User: The target is a glutaredoxin domain-containing protein from Planctomycetota: MNPTGELLVFTQETCPKCDEAKKKLKAAGMEYKEIRVDTIEGRAEFALHISSINTTPAFYYNGAEYRKVEDVLKQRGK

The starting antibody Fv is: VH: QVHLQQSGAELLRPGTSVKMSCKASGYNTNIYRMGWTKQRPGHGLEWIGDIVPISGKANYNEKFKGKATLTADKSSSTAYMQFSSLTSEDSAIYYCARADEDKPGLGTFAYWGQGTSVTVSS VL: DIILTQDELSNPVTSGESVSISCRSSKSLLDDNGDKQFNWFLQRPGQSPQLLIYLASKRSSGVSDRFSGSGSGTDFTLEISRVKAEDVGVYYCQQTLELPYTFGGGTKLEIK

Predicted complex (target, then binder):
Amino acid sequence: MNPTGELLVFTQETCPKCDEAKKKLKAAGMEYKEIRVDTIEGRAEFALHISSINTTPAFYYNGAEYRKVEDVLKQRGK
Amino acid sequence: QVHLQQSGAELLRPGTSVKMSCKASGYNTNIYRMGWTKQRPGHGLEWIGDIVPISGKANYNEKFKGKATLTADKSSSTAYMQFSSLTSEDSAIYYCARADEDKPGLGTFAYWGQGTSVTVSS
Amino acid sequence: DIILTQDELSNPVTSGESVSISCRSSKSLLDDNGDKQFNWFLQRPGQSPQLLIYLASKRSSGVSDRFSGSGSGTDFTLEISRVKAEDVGVYYCQQTLELPYTFGGGTKLEIK
């Protein structure tokens, strides 16, 4: 299920900033679904949600794309 | 094998519109970003914009907003670019390109069409 | 917009020798992951652009190891060893750090 308020985190295998972002989300107690874009299924999910970001991590939350985990955390509870 | 086939050359009058196409072949054509680039002699390459076919979401170079309209037909794996209100400055070769198959838009368009020549005559 | 500046090669290159092509950016192209959002393309006469190098230093699939890219964030270099006739064309750099993506003016490689 992909309910309203679900955070999607798009990651790749070799991505230090992805690891940092996941650590920050865990520390903040924010739940998320990790989507590996190095799979066809993950790439399809990326294409459905992300249009302007060409790097990982990328975030999709409440209908918007984000480049930085900090910006996602600002949206929590909205 | 990824292949991009672009529509044929166009000779057009000022003030008219043109819609050019780029047909992609290969697997999963609708999930990879399709970009458009303008090339004029002496002016190099200009990125116009790109579109994600499955979502229909597009990004535009601000210079081309209102001028270019990007669309995609998922069923035919064809991306389109329409230019309006043509002037002589629009005479150029236009390339479509597709992002790498296995990487999310690392800013690289690895597959390129053959180009569509557009000439806007007086 | 980020401006990319490429120098001209003043003379045709001797076949078999090495050549360096430079590209300078008006802004650092380093993203938050420490990756350089910078590409090199070759456009051979009468052909479409071909991706050579992405992320400043990674060779695209099928590109000869005679091509090598490097860079510091604002200053980037493409090295071509043992230059061959098939390397003739115009080399374009491109930044993809921020929209609109931009290209350098091109550097023409000719062989004498």
């Amino acid at each position: 299920m992909n309910p309203t308020g679900e955070l999607l985190v798009f990651t790749q295998e070799t991505c230090p900033k992805c690891d940092e972002a996941k650590k920050k989300l865990k520390a903040a107690g924010m739940e998320y679904k990790e989507i590996r874009v190095d799979t066809i299924e993950g790439r399809a999910e990326f294409a459905l949600h992300i249009s302007s970001i060409n790097t990982t991590p990328a975030f999709y939350y409440n209908g918007a794309e984000y480049r930085k985990v900090e910006d996602v955390l600002k949206q929590r509870g909205k | 094998q990824v292949h991009l086939q672009q529509s044929g050359a166009e000779l057009l009058r000022p003030g008219t519109s043109v819609k050019m196409s780029c047909k992609a072949s290969g697997y999963n054509t609708n999930i990879y970003r399709m970009g458009w680039t303008k090339q004029r002699p002496g002016h190099g390459l200009e990125w116009i914009g790109d579109i994600v076919p499955i979502s229909g979401k597009a990004n535009y170079n601000e210079k081309f907003k209102g001028k270019a309209t990007l669309t995609a037909d998922k069923s035919s794996s064809t991306a389109y670019m329409q230019f309006s209100s043509l002037t002589s400055e629009d005479s150029a070769i236009y390339y479509c390109a597709r992002a790498d198959e296995d990487k999310p838009g690392l800013g690289t368009f690895a597959y390129w069409g053959q180009g569509t020549s557009v000439t806007v005559s007086s | 917009d980020i401006i990319l500046t490429q120098d001209e090669l003043s003379n045709p290159v001797t076949s078999g020798e090495s050549v360096s092509i430079s590209c300078r950016s008006s802004k650092s192209l380093l993203d938050d992951n420490g990756d350089k959002q910078f590409n090199w393309f070759l456009q051979r006469p009468g052909q479409s652009p071909q991706l050579l190098i992405y992320l400043a230093s990674k060779r695209s699939s099928g590109v000869s190891d005679r091509f090598s890219g490097s860079g510091s964030g604002t200053d980037f270099t493409l090295e071509i060893s043992r230059v061959k006739a098939e390397d003739v064309g115009v080399y374009y750099c491109q930044q993809t750090l921020e929209l609109p993506y931009t290209f350098g003016g091109g550097t023409k490689l000719e062989i004498k």

Where do they meet?

Expert: VH covers the target's helical stretch from Ile40 to His49 and the following loop at Ser51 and Ser52. VL reaches target Lys17, Asn54 and Thr56. All structures and binding effects here come from computation, with no assay behind them.

Antibody residues carry a VH or VL label, and numbering runs sequentially along each chain.

User: What do VH V52L and G105S do?

Expert: They are predicted to weaken binding greatly. VH Val52 in CDR-H2 originally rests against target Ala47 and Ser51, while VH Gly105 in CDR-H3 grazes Asn54. This candidate cannot be placed reliably on the target, so there are no new contacts to explain the result. The start remains the working design.

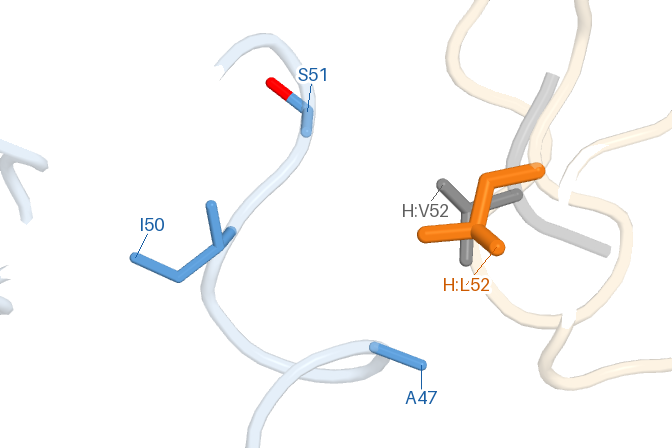
VH V52L is shown by target Ala47, Ile50 and Ser51, with the old side chain gray, the new orange and target residues blue. Throughout, dashed lines are the polar contacts of just the one model drawn; only those that persist from model to model count as bonds in the text.

User: What about VH N28H and I54F?

Expert: The predicted effect is negative. VH His28 in CDR-H1 meets target Ile40 as asparagine does. In CDR-H2, VH Phe54 keeps target Leu48 but trades Ala47 for Ala44. Nearby, VH Val52 loses target Ser51 and VH Lys57 loses its hydrogen bond to the His49 backbone, suggesting that the ring displaces the loop.

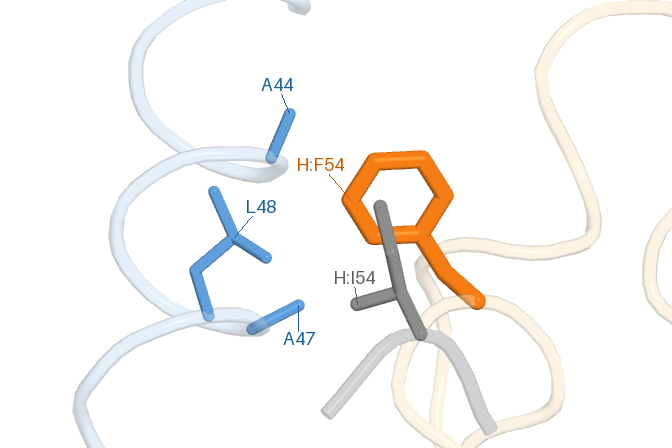
VH I54F appears beside target Ala44, Ala47 and Leu48.

User: And VH D102T with L106Q, in CDR-H3?

Expert: Predicted binding is essentially unchanged, so neither is kept. VH Asp102's faint contact with target Arg43 disappears, and VH Gln106 brushes Asn54 just as leucine does. Little is lost or gained.

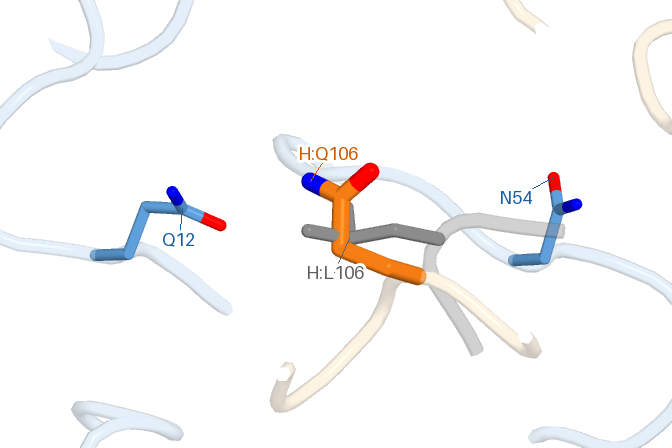
VH L106Q is drawn with target Gln12 and Asn54.

User: How do VH D100I and K103S fare in that loop?

Expert: They are predicted to strengthen binding, and both enter the working design. The original residues only skim target Arg43. Now the VH Ile100 backbone hydrogen-bonds to it, and VH Ser103 settles against target Val37 and Asp38. VH Leu106 also gains target Arg43, and VL Asn33 gains Cys15. Since the new bond uses the backbone, the benefit may come from how the loop sits.

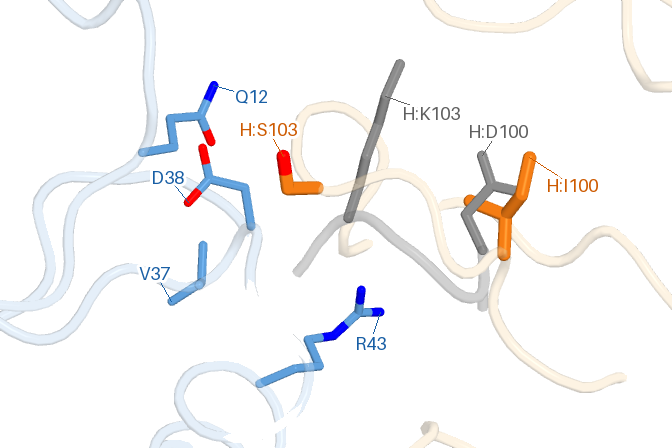
VH D100I and K103S appear with target Gln12, Val37, Asp38 and Arg43.

User: What happens with VH V52T and VL D32E?

Expert: The predicted effect is neutral, and the working design stands. VH Thr52, similar in shape to valine, keeps target Ala47 but loses Ser51. VL Glu32 in CDR-L1 retains target Lys17 but lacks aspartate's salt bridge to Lys68, which therefore seems dispensable.

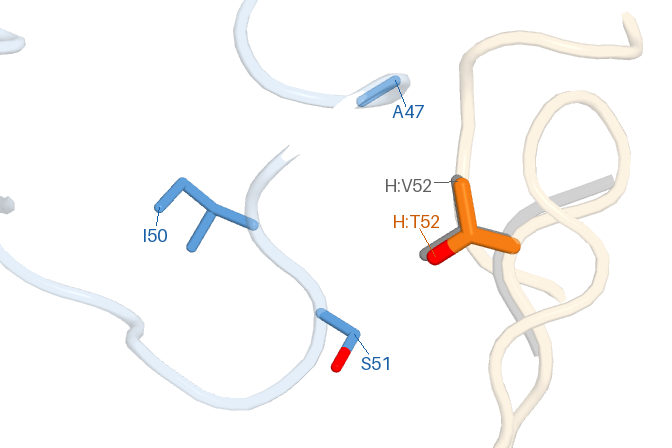
VH V52T is shown near target Ala47, Ile50 and Ser51.

User: And the candidate with VH I54R and G107F?

Expert: It is predicted to impair binding. VH Arg54 hydrogen-bonds to the target's Ala44 backbone but gives up Leu48. VH Phe107 in CDR-H3 lies against target Ser52, Ile53 and Asn54, where glycine only grazes Asn54. However, VL Tyr101 loses its hydrogen bond to that asparagine, and VH Asn28 leaves target Ile40. The added bulk may disrupt better contacts than it creates.

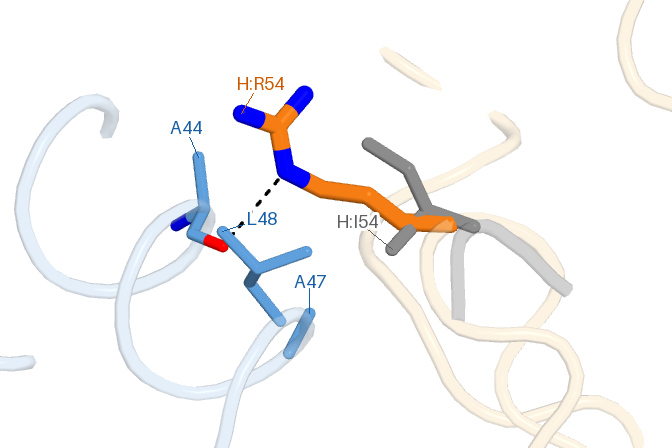
VH I54R is drawn beside target Ala44, Ala47 and Leu48.

User: What about VH R33V with VL D32G?

Expert: Binding is predicted to stay about level, and neither mutation is adopted. In CDR-H1, VH Val33 loses arginine's packing and hydrogen bond at target Ser51. VL Gly32 hardly reaches target Lys17 and cannot bridge to Lys68. The contacts do not explain why these losses cost so little.

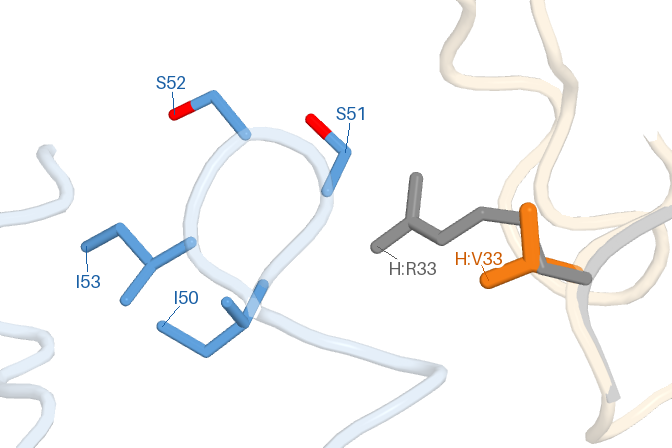
VH R33V appears with target Ile50, Ser51, Ser52 and Ile53.

User: What do VH Y32Q and N59S do?

Expert: The predicted effect is strongly negative. VH Gln32 in CDR-H1 replaces aromatic packing against target Arg43 with a hydrogen bond. In CDR-H2, VH Asn59 bonds to the target's Ser51 backbone and contacts Ser52, whereas the shorter serine scarcely reaches either. Contacts with target Ile40 and Val37 also go. Either mutation could be responsible.

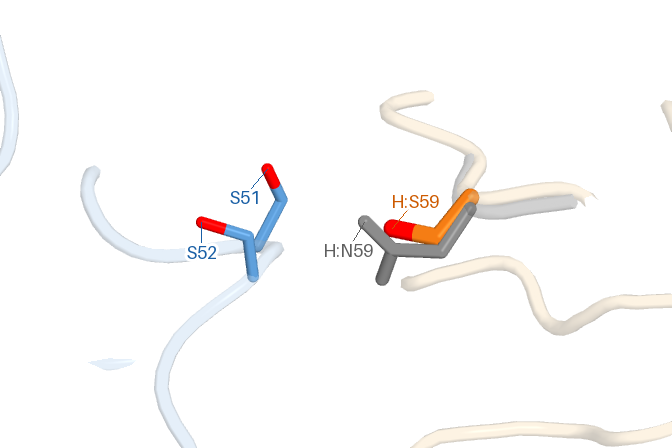
VH N59S is shown with target Ser51 and Ser52.

User: How about VH R33K and V52F?

Expert: This pair is predicted to improve binding and joins the working design. VH Lys33 preserves the hydrogen bond to the target's Ser51 backbone. VH Phe52 adds target Phe46 and Ile50 to valine's contacts, and VH Ser55 gains a bond to the Ala47 backbone, although VH Lys57 loses its bond to His49. Covering that hydrophobic patch plausibly helps, but the ring's contribution is not isolated.

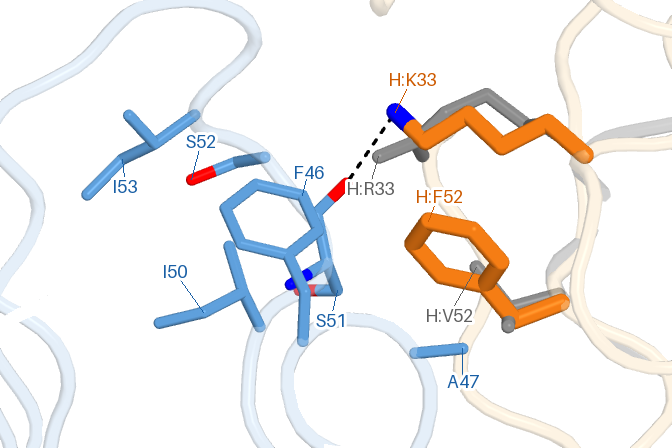
VH R33K and V52F are drawn with target Phe46, Ala47 and Ile50 through Ile53.

User: And VH F52L with S55T?

Expert: They are predicted to weaken binding sharply. VH Leu52 holds target Ala47 and Ser51 but loses Phe46 and Ile50. VH Thr55 stays against target Leu48 without serine's bond to Ala47. Both candidates with VH Leu52 fare badly, though each carries a second mutation.

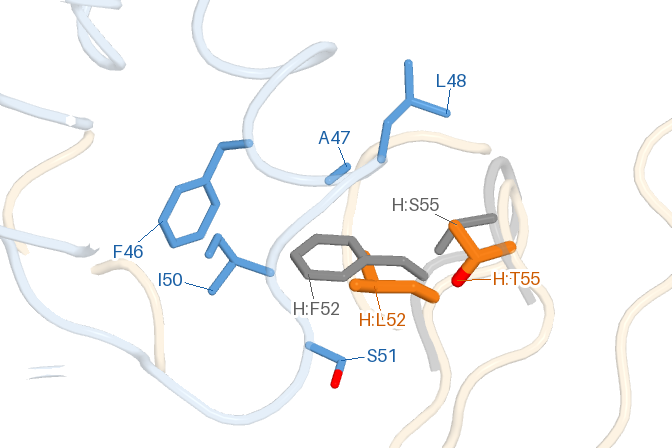
VH F52L and S55T appear with target Phe46, Ala47, Leu48, Ile50 and Ser51.

User: What follows from VH P104K and VL Q37G?

Expert: The predicted effect is positive, and both are carried forward. In CDR-H3, VH Pro104 only brushes target Gln12, while lysine lies along Gln12 and Thr14 and hydrogen-bonds to the Thr14 backbone. VH Ser103 now bonds to target Gln12 through both backbone and side chain, perhaps because removing proline frees the loop. VL Gly37 in CDR-L1 drops a marginal contact with target Thr55. Target Ser51 loses its packing with VH Phe52 and its bond to VH Asn59, apparently an affordable cost.

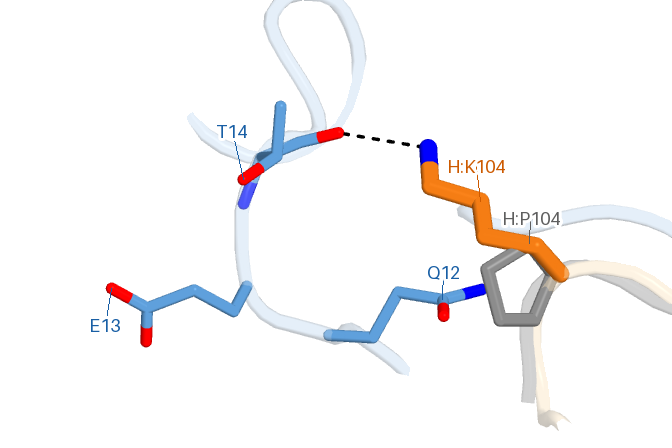
VH P104K is shown beside target Gln12, Glu13 and Thr14.

User: What about VH M34I and E101D?

Expert: No appreciable change in binding is predicted, so the working design stays. Neither residue at VH position 34 in CDR-H1 steadily touches the target. VH Asp101 in CDR-H3 bonds to target Arg43 through its backbone, as glutamate does, so side-chain length probably matters little.

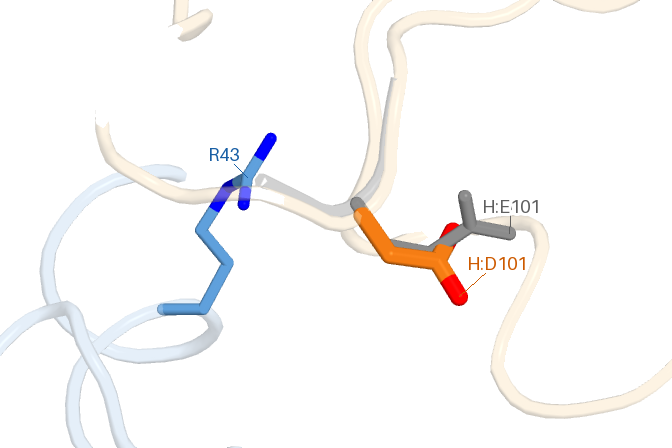
VH E101D is drawn with target Arg43.

User: And VH A99S with S103Y?

Expert: These CDR-H3 mutations are predicted to impair binding. VH position 99 skims target Arg43 either way. VH Tyr103 contacts target Gln12, Val37 and Asp38 but lacks serine's hydrogen bonds to Gln12. VH Lys104 also loses its Gln12 contact and Thr14 bond. Despite gains elsewhere, the ring seems to upset this polar network.

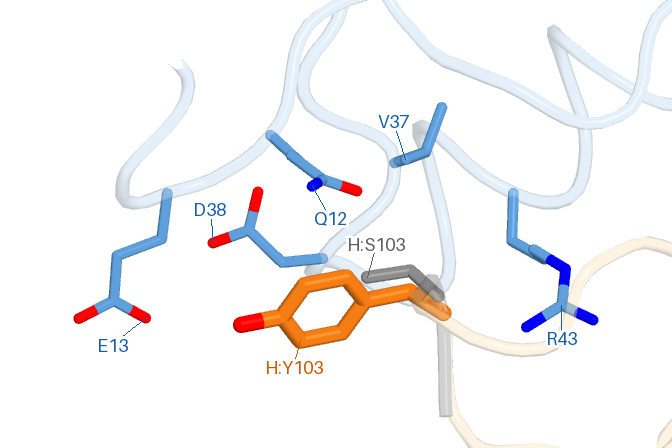
VH S103Y appears among target Gln12, Glu13, Val37, Asp38 and Arg43.

User: How do VH K33N and S55I fare?

Expert: They are predicted to weaken binding severely. VH Lys33 and Ser55 hydrogen-bond to the target backbone at Ser51 and Ala47, respectively. Asparagine is shorter than lysine and isoleucine has no hydroxyl, but without a dependable modelled complex, any explanation is tentative.

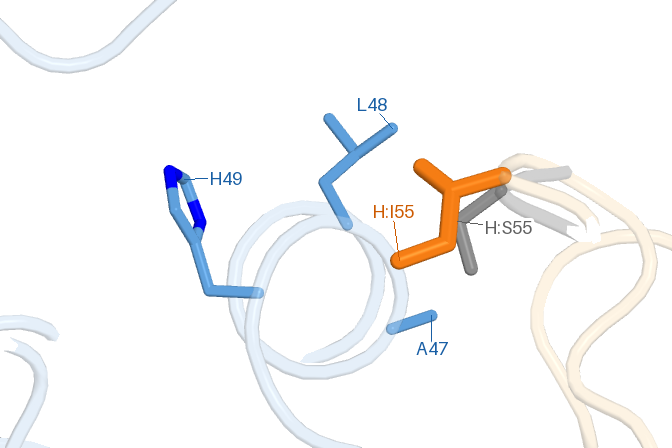
VH S55I is overlaid on the working design's pose beside target Ala47, Leu48 and His49.

User: What do VH I31V and K104I do?

Expert: Their predicted effect is negative. The smaller VH Val31 in CDR-H1 keeps target Ala44 but loses Arg43. VH Ile104 only grazes target Gln12 and gives up lysine's packing and hydrogen bond at Thr14. Regained contacts with target Ile40 and Ser51 apparently do not compensate.

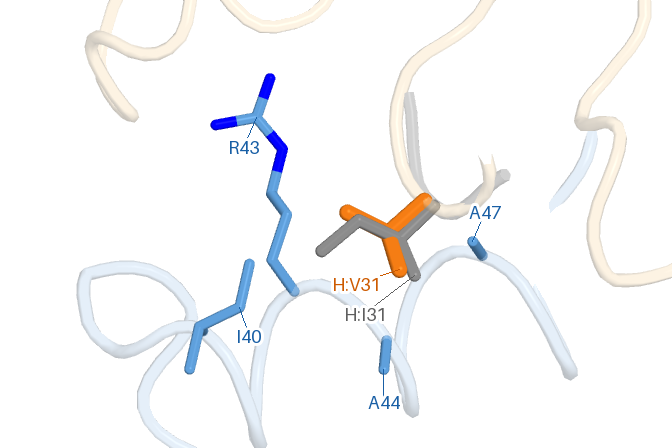
VH I31V is shown with target Ile40, Arg43, Ala44 and Ala47.

User: Which design is best overall?

Expert: It carries VH R33K, V52F, D100I, K103S and P104K, plus VL Q37G. It is predicted to bind far better than the start, with a confidently modelled interface.

Its sequence is: VH: QVHLQQSGAELLRPGTSVKMSCKASGYNTNIYKMGWTKQRPGHGLEWIGDIFPISGKANYNEKFKGKATLTADKSSSTAYMQFSSLTSEDSAIYYCARAIEDSKGLGTFAYWGQGTSVTVSS VL: DIILTQDELSNPVTSGESVSISCRSSKSLLDDNGDKGFNWFLQRPGQSPQLLIYLASKRSSGVSDRFSGSGSGTDFTLEISRVKAEDVGVYYCQQTLELPYTFGGGTKLEIK

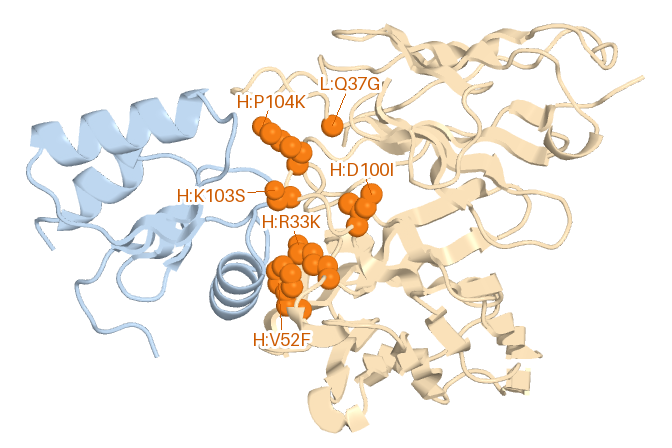
The whole complex shows the target in pale blue, the binder in pale orange and the mutated side chains as orange spheres.

User: What does this target want from a binder?

Expert: The predictions favor hydrophobic cover for the target's helix and its end: aromatic VH Phe52 over Phe46, Ala47 and Ile50, aliphatic VH Ile54 against Ala47 and Leu48, and VH Ile31, Tyr32 and Leu106 around Arg43. That arginine also bonds to the backbone of VH Ile100 and Glu101.

Around this core, they favor hydrogen-bonding side chains: small VH Ser55 and Ser103 for target Ala47 and Gln12, long VH Lys104 for Thr14, VL Asn33 for Lys17 and Thr56, and VL Tyr101 for Asn54.

Because the mutations come in pairs, individual blame is uncertain. Within VH, the predictions argue against leucine at 52, bulky replacements at 54, 103 and 107, branched residues at 55 and 104, and smaller side chains at 31, 32 and 59.